The target was a NUDIX hydrolase from Bacteroidota, or possibly one domain of it.

Target sequence: MDISFIHELEHKLDEDLPGERIQNLMAPPGGEKYRELSLDHMTACVMLLLFPKDNEWHFALIERTSRNPLDKHSGQISLPGGKMTDHDYSFEDCALRETYEEIGVSPDSIGILGHLTPLYVYVSNFLVHPFIGFTTEYPRFTLQKSEVEDIIELPLEHILKSRNKGVTDMEVRDHLIHDVPYYDINGKKLWGATAMIVSEMEYIIRDLL

Starting minibinder, the first template: DDEDIEKIKENLKKIAGMDFSKMTDEEKDELAKNLLQFFTVPLPTEELSEISLDLIDLVKNSDN

Modelled complex:
Amino acid sequence: MDISFIHELEHKLDEDLPGERIQNLMAPPGGEKYRELSLDHMTACVMLLLFPKDNEWHFALIERTSRNPLDKHSGQISLPGGKMTDHDYSFEDCALRETYEEIGVSPDSIGILGHLTPLYVYVSNFLVHPFIGFTTEYPRFTLQKSEVEDIIELPLEHILKSRNKGVTDMEVRDHLIHDVPYYDINGKKLWGATAMIVSEMEYIIRDLL
Amino acid sequence: DDEDIEKIKENLKKIAGMDFSKMTDEEKDELAKNLLQFFTVPLPTEELSEISLDLIDLVKNSDN
């Protein structure tokens, strides 16, 4: 596997990040005004884990056991991650611990390349710290079955293609919520905070692939 | 964790206490879209998901 992409990506992550403006391309319309950070926020950390598969870089998404309000037949699609605890030494340690707990990839096998722009989620009062990490070999995934229904091993090139992106109206109970942007993940929709995080990575990698 | 769930519930109560009658239809739709983001971040449970959906109902059904 050619590691030059990883070296280029690491250099890009050391530059000024694209930031909130690029994340907002995948935000539901109007969400921008709910980004004022509360002083009493909780902290979560997530991992964009890159790994080689079939001579291509992939990243890991997980289908959680919790229900997806847009598709009753599938769980929520998210990144490995979770709430920071008092036992975590850093945000990076939190992301590594959660990745190990949820998908079984050892911290010792992950090289951290950098971070993306923290994302405040008004409804839950979480500040989410995203990290990008990589492995040099295809990892052996071991899923934590109580939280993770399935893993999605997605080629990085997938998110670059316009045919894999769309905008949809979402029906939630008796209400129609208009113009929600999403990534199509093999017939499932990735949207909301996770899609916003992925959007910043997409922007950064577009010229590297 | 019960403490984390109570913190999230307290934030949802703050949102429920907003005066929706002063909001435009566009502002209500924006708030409802933000409430959907709850389902894409850590710590949803079935209980919290139901509270969030009930809150979307409240926002979208409120009078201007």
């Amino acid at each position: 596997m050619d590691i030059s992409f990883i070296h280029e990506l690491e250099h890009k992550l050391d530059e000024d990040l694209p930031g909130e403006r690029i994340q907002n391309l995948m935000a539901p319309p109007g969400g921008e005004k709910y980004r004022e950070l509360s002083l009493d926020h909780m902290t979560a950390c997530v991992m964009l884990l890159l790994f080689p598969k079939d001579n291509e870089w992939h990243f890991a998404l997980i289908e959680r056991t919790s229900r997806n309000p847009l598709d009753k037949h599938s769980g929520q699609i998210s990144l490995p991650g979770g709430k920071m605890t008092d036992h975590d030494y850093s945000f990076e340690d939190c992301a590594l611990r959660e990745t190990y707990e949820e998908i079984g990839v050892s911290p010792d096998s992950i090289g951290i390349l950098g971070h993306l722009t923290p994302l405040y989620v008004y409804v839950s009062n979480f500040l989410v710290h995203p990290f990008i990490g990589f492995t040099t070999e295809y990892p052996r995934f071991t899923l934590q079955k109580s939280e993770v229904e399935d893993i999605i091993e997605l080629p990085l090139e997938h998110i670059l293609k316009s045919r894999n992106k769309g905008v949809t109206d979402m029906e939630v109970r008796d209400h129609l919520i208009h113009d929600v942007p999403y990534y199509d993940i093999n017939g499932k929709k990735l949207w909301g905070a996770t899609a916003m995080i992925v959007s910043e990575m997409e922007y950064i990698i577009r010229d590297l692939l | 964790d019960d403490e984390d769930i109570e913190k999230i519930k307290e934030n949802l109560k703050k949102i429920a206490g907003m005066d929706f009658s002063k909001m435009t239809d566009e502002e209500k739709d924006e708030l409802a879209k933000n409430l959907l983001q709850f389902f894409t971040v850590p710590l949803p449970t079935e209980e919290l998901s139901e509270i969030s959906l009930d809150l979307i109902d409240l926002v979208k059904n409120s009078d201007n």

All structures and effects described here were predicted by computation, and none was tested experimentally.

The first mutant carried N34V, at a position in binder helix 2 where asparagine lay against target Y34. Predicted binding improved, and the mutant became the template. Valine kept the tyrosine contact, while binder D29 and A32 gained contacts with target H178 and I177, respectively. A nonpolar side chain probably suited the aromatic ring better than an amide.

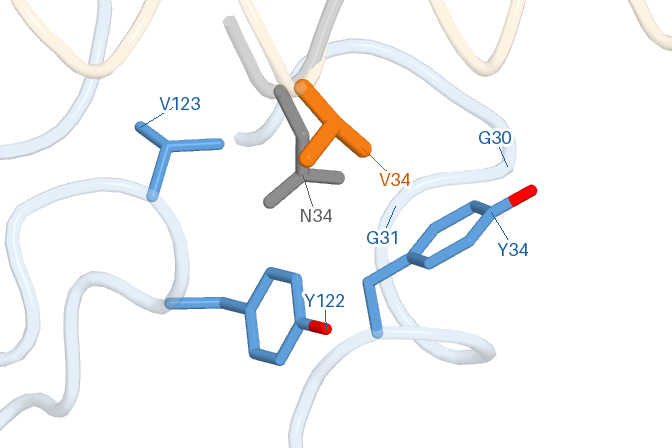
N34V, with the old side chain in gray, the new one in orange, and target residues including Y34, Y122 and V123 in blue. Dashes in these pictures mark polar contacts in a single prediction; the text goes by what most predictions agree on, which may be fewer bonds.

In binder helix 1, I8T replaced an isoleucine that touched target M42 and S124. This greatly improved predicted binding and was carried forward. Threonine retained only the S124 contact, but binder K7 and E10 gained hydrogen bonds to target N125, and E10 another to target S38. The smaller, more polar residue may have let the helix settle against these partners.

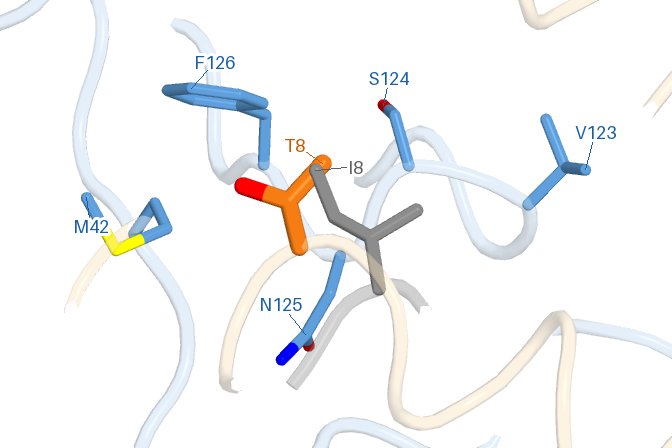
I8T beside target M42, S124 and N125.

D4L, L35F and E46M were introduced together. Binder D4 had touched target M42 and formed a salt bridge with K83, whereas L35 only grazed target V123, and E46 target S66 and R67. Predicted binding was sharply reduced, and the template was kept. The mutant could not be placed reliably on the target, so a lost salt bridge and crowding by phenylalanine remained only possible explanations.

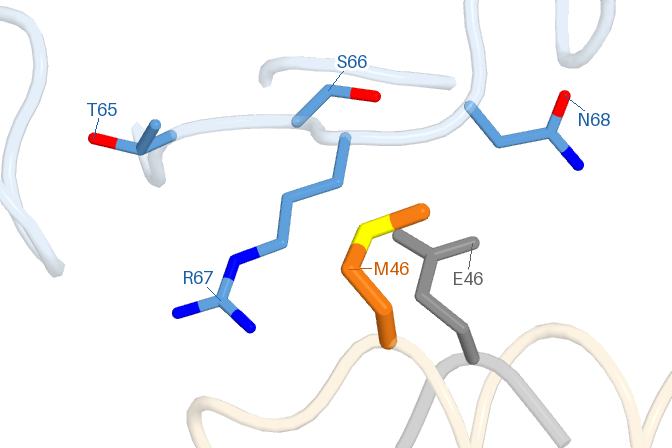
E46M near target S66 and R67.

D29M replaced a helix 2 aspartate that hydrogen-bonded to both the backbone and side chain of target H178. A large reduction in predicted binding followed, and aspartate was retained. No dependable model of the complex emerged, although methionine's inability to reproduce those bonds was a plausible cause.

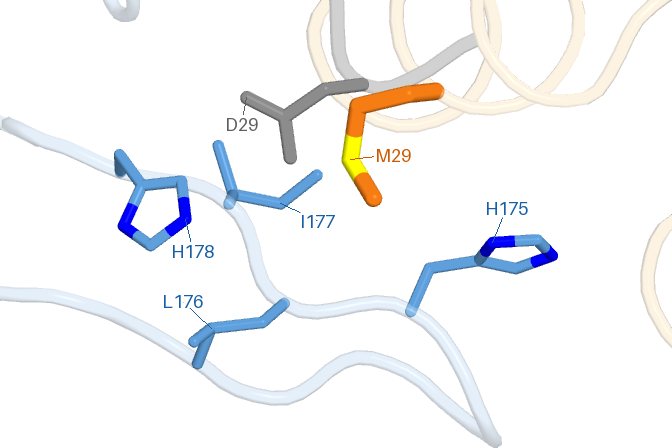
D29M near target I177 and H178.

The next mutant combined M18Q, V41T and S49Y. Binder M18 had brushed target Y34, V41 had rested on target V121 and S124, and S49 had no consistent partner. Predicted binding was essentially unchanged, so the template stood. Glutamine hydrogen-bonded to target Y34, threonine kept valine's contacts, and tyrosine reached target N68 and P69. Losses along binder helix 2, including a hydrogen bond to target H178, may have offset these gains.

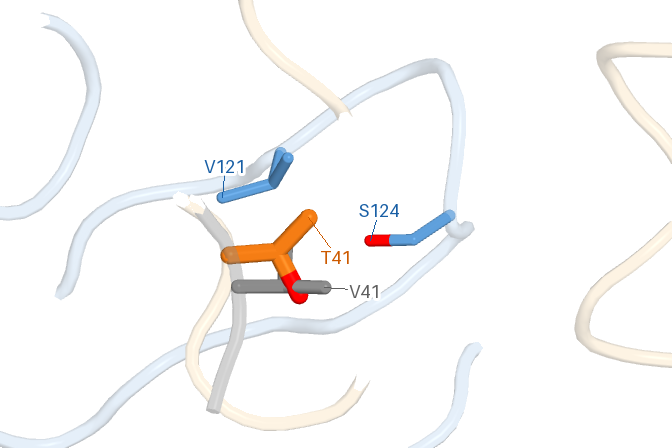
V41T beside target V121 and S124.

Binder E30, which touched target G30 and formed a salt bridge with target K33, was examined through E30T. The substitution left predicted binding about the same and was not adopted. Threonine still touched G30 and hydrogen-bonded to the backbone of target P29, suggesting that the salt bridge was dispensable.

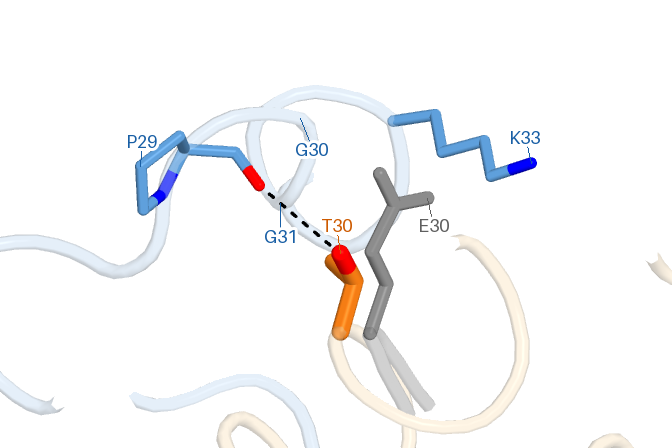
E30T with target P29, G30 and K33.

L43E altered the binder loop between helices 2 and 3, where leucine lay against target G82 and K83. There was no appreciable change in predicted binding, and leucine stayed. Glutamate hydrogen-bonded to the K83 backbone but approached target E98, so repulsion between like charges may have cancelled the benefit.

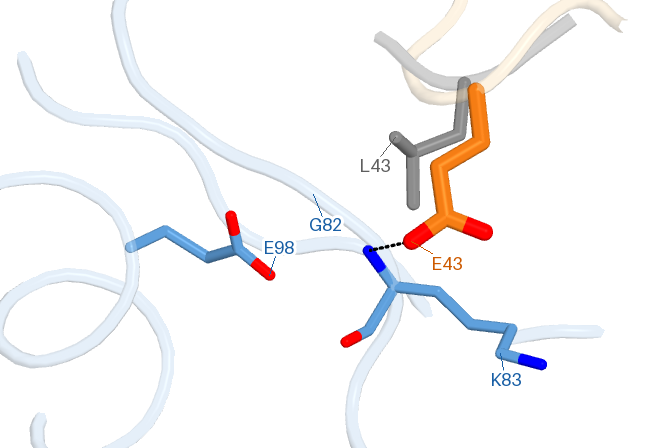
L43E with target G82, K83 and E98.

V41H, L43G and K60L were then combined. Binder V41 had contacted target V121 and S124, L43 target G82 and K83, and K60 target H175 and the L176 backbone. Predicted binding improved markedly, and all three entered the template. Histidine kept the V121 contact, reached target F126 and V128, and hydrogen-bonded to S124. Glycine made only light contacts, leucine lay against target H175 and I177, and binder T40 gained a backbone hydrogen bond with target T194. A better-seated loop and added nonpolar contact may both have helped, but no substitution was isolated.

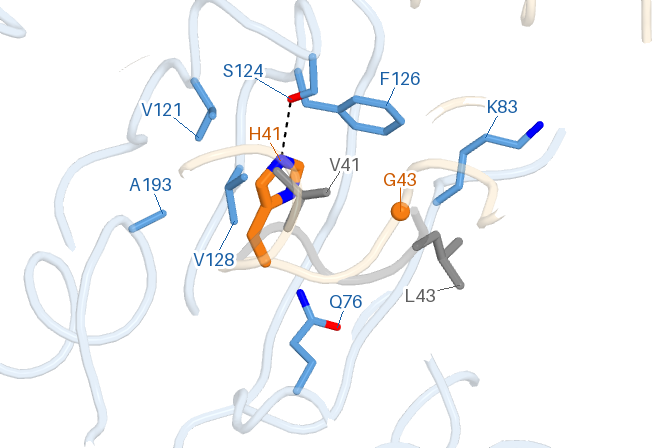
V41H and L43G among target K83, V121, S124, F126 and V128.

In binder helix 3, N61T replaced an asparagine at the fringe of target H175. Predicted binding was effectively unaltered, and the template was retained. Threonine made similarly slight contact, as might be expected of a peripheral position.

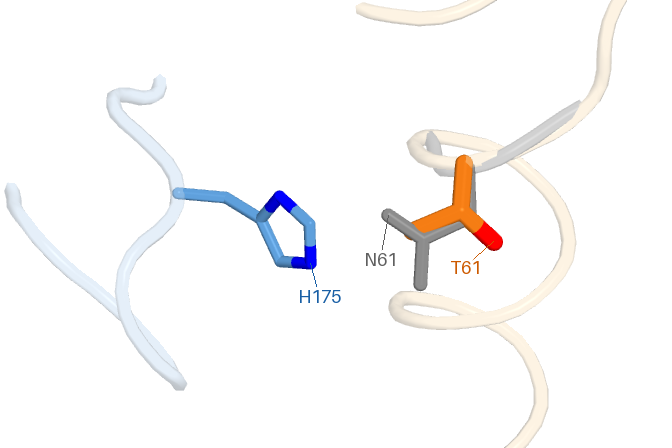
N61T near target H175.

K7E reversed the charge of a helix 1 lysine that touched target D40 and M42 and hydrogen-bonded through its backbone to target N125. Predicted binding was strongly reduced, and the mutant was discarded. Glutamate kept the M42 contact and formed a salt bridge with target K83, but the binder shifted, losing hydrogen bonds to target S38 and Y120. The negative charge was probably repelled by D40 and drawn toward K83, displacing the helix.

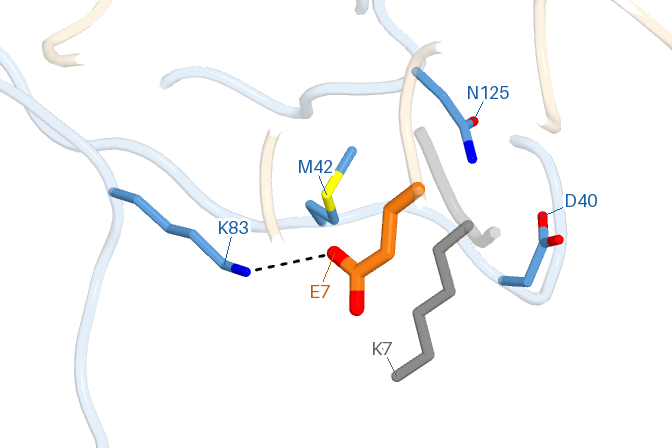
K7E with target D40, M42, K83 and N125.

Another mutant carried N11S, E30Q and F38L. Binder N11 had hydrogen-bonded to target Y120 and the Y122 backbone, E30 had paired with target K33, and F38 had covered target V123 and S124. Together they greatly reduced predicted binding, and none was kept. Serine lost both hydrogen bonds, glutamine lost the salt bridge, and leucine retained phenylalanine's partners. Since E30T had been tolerated, the short serine or the missing aromatic ring seemed the likelier cause.

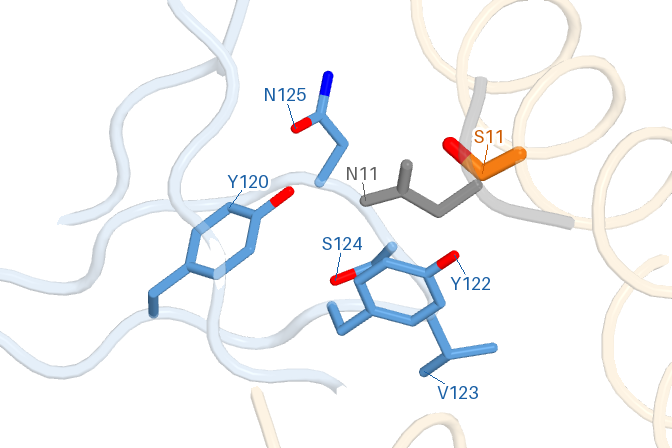
N11S near target Y120, Y122 and N125.

F39E replaced a phenylalanine at the end of binder helix 2 that leaned on target P69 and made a backbone hydrogen bond to target Q76. The result was a large reduction in predicted binding, so phenylalanine remained. Glutamate lost both interactions and only skimmed target Q76, W191 and their neighbours. A charged side chain was presumably a poor replacement for a ring against proline.

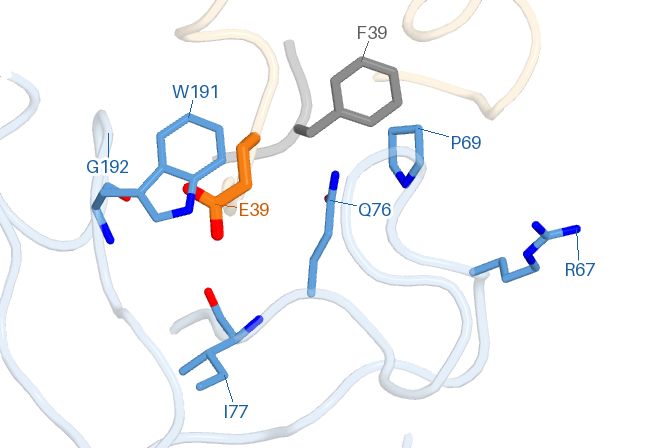
F39E among target P69, Q76 and W191.

Also in helix 2, L36T shortened a leucine nestled among target V172, I177 and W191. Predicted binding was reduced, and the substitution was dropped. Threonine no longer reached V172, and binder D29 lost its hold on target H178. This hydrophobic patch appeared to need a larger nonpolar side chain.

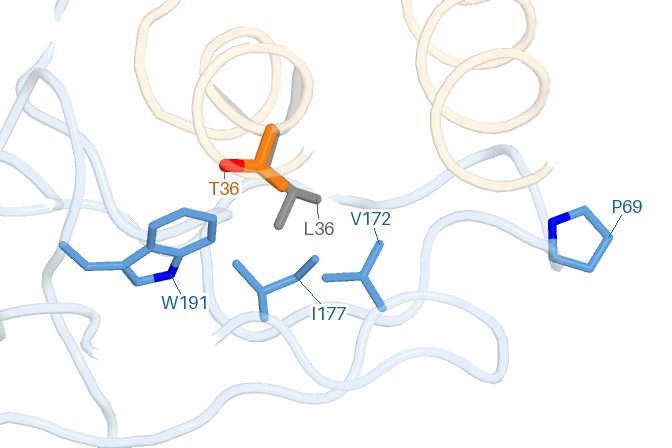
L36T with target V172, I177 and W191.

D57L replaced a helix 3 aspartate that formed a salt bridge with target R173 and a hydrogen bond with target H175. Predicted binding was much reduced, leaving the template as it was. Leucine still touched R173 but could make neither polar interaction, which probably explained the loss, although contacts in binder helix 1 also disappeared.

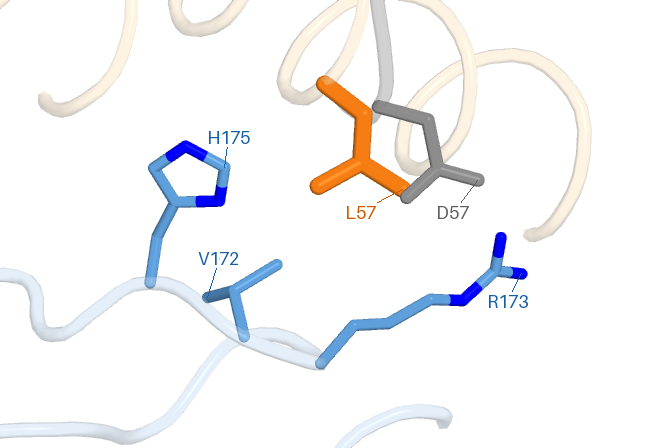
D57L beside target R173 and H175.

E30A, E46D and N61D were tested jointly. Binder E30 had contacted target G30 and K33, while E46 lay at the edge of target S66 and R67, and N61 at that of target H175. Predicted binding stayed much the same, and none was carried forward. Alanine kept only the G30 contact and both aspartates remained marginal, again suggesting that the salt bridge to target K33 mattered little.

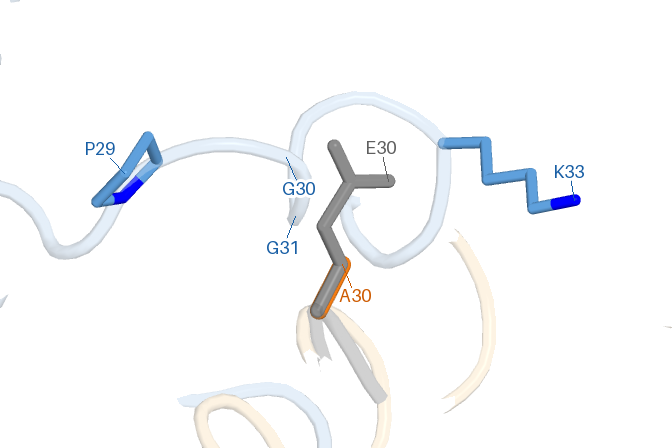
E30A with target G30 and K33.

L60H changed the helix 3 leucine that rested against target H175 and I177. It reduced predicted binding substantially, and leucine was kept. Histidine touched and hydrogen-bonded to H175 but, like the original lysine, lacked the I177 contact. Nonpolar contact with I177 therefore seemed more valuable here than a hydrogen bond.

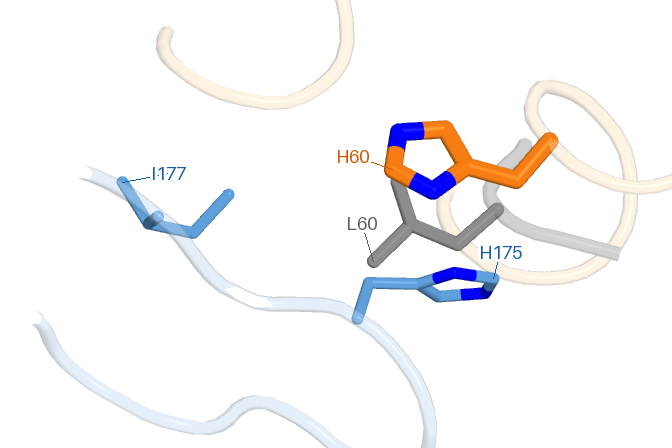
L60H beside target H175 and I177.

In the binder loop, P44F replaced a proline that touched target F126. Predicted binding was severely reduced, and proline was retained. Phenylalanine met target S124 instead, and binder helix 1 lost hydrogen bonds to target S38 and N125. Proline may have held the loop in shape, or the bulky ring may have disturbed the helix.

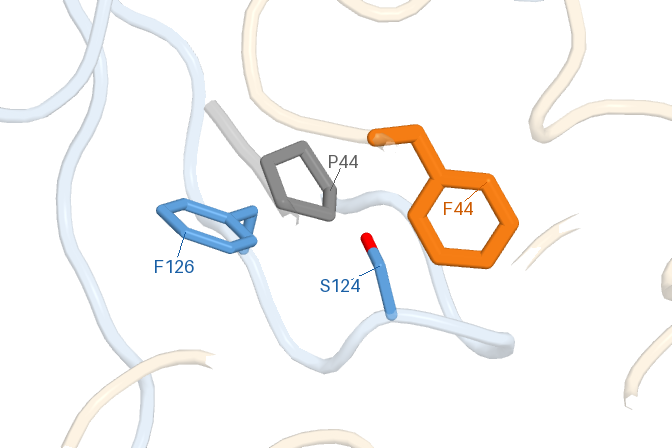
P44F near target S124 and F126.

The best design overall thus carried I8T, N34V, V41H, L43G and K60L. Its predicted binding was greatly improved over the start, and its interface was modelled with confidence.

Final sequence: DDEDIEKTKENLKKIAGMDFSKMTDEEKDELAKVLLQFFTHPGPTEELSEISLDLIDLVLNSDN

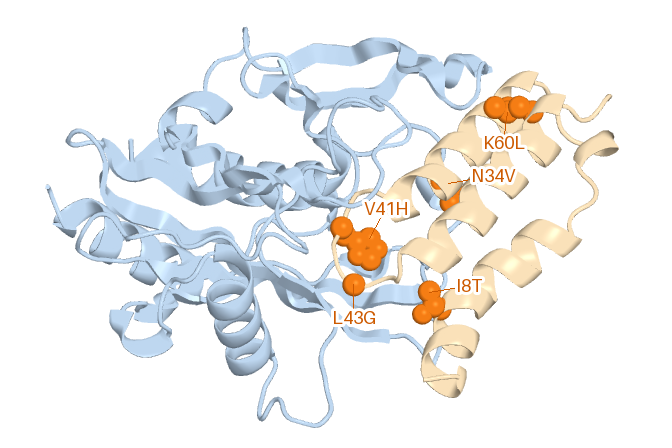
The final complex, with the target in pale blue, the binder in pale orange, and side chains that differ from the start as orange spheres.

Taken together, the predictions favored a binder with leucines at positions 36 and 60 against the hydrophobic surface around target I177, phenylalanine at 39 against target P69, and valine at 34 against target Y34. In the loop, they favored proline at 44 and histidine at 41 with glycine at 43, although the latter pair was tested only alongside K60L. The preferred polar residues were aspartate at 57 for target R173 and H175, aspartate at 29 for target H178, and, in helix 1, lysine at 7, threonine at 8 and probably asparagine at 11.

Binder positions 30 and 61 tolerated the substitutions tried. The predictions argued against negative charge at 7 or 39, polar replacements for the two leucines, nonpolar replacements for the two aspartates, and a bulky ring at 44. A new hydrogen bond or salt bridge was not in itself enough to improve predicted binding when established contacts were lost.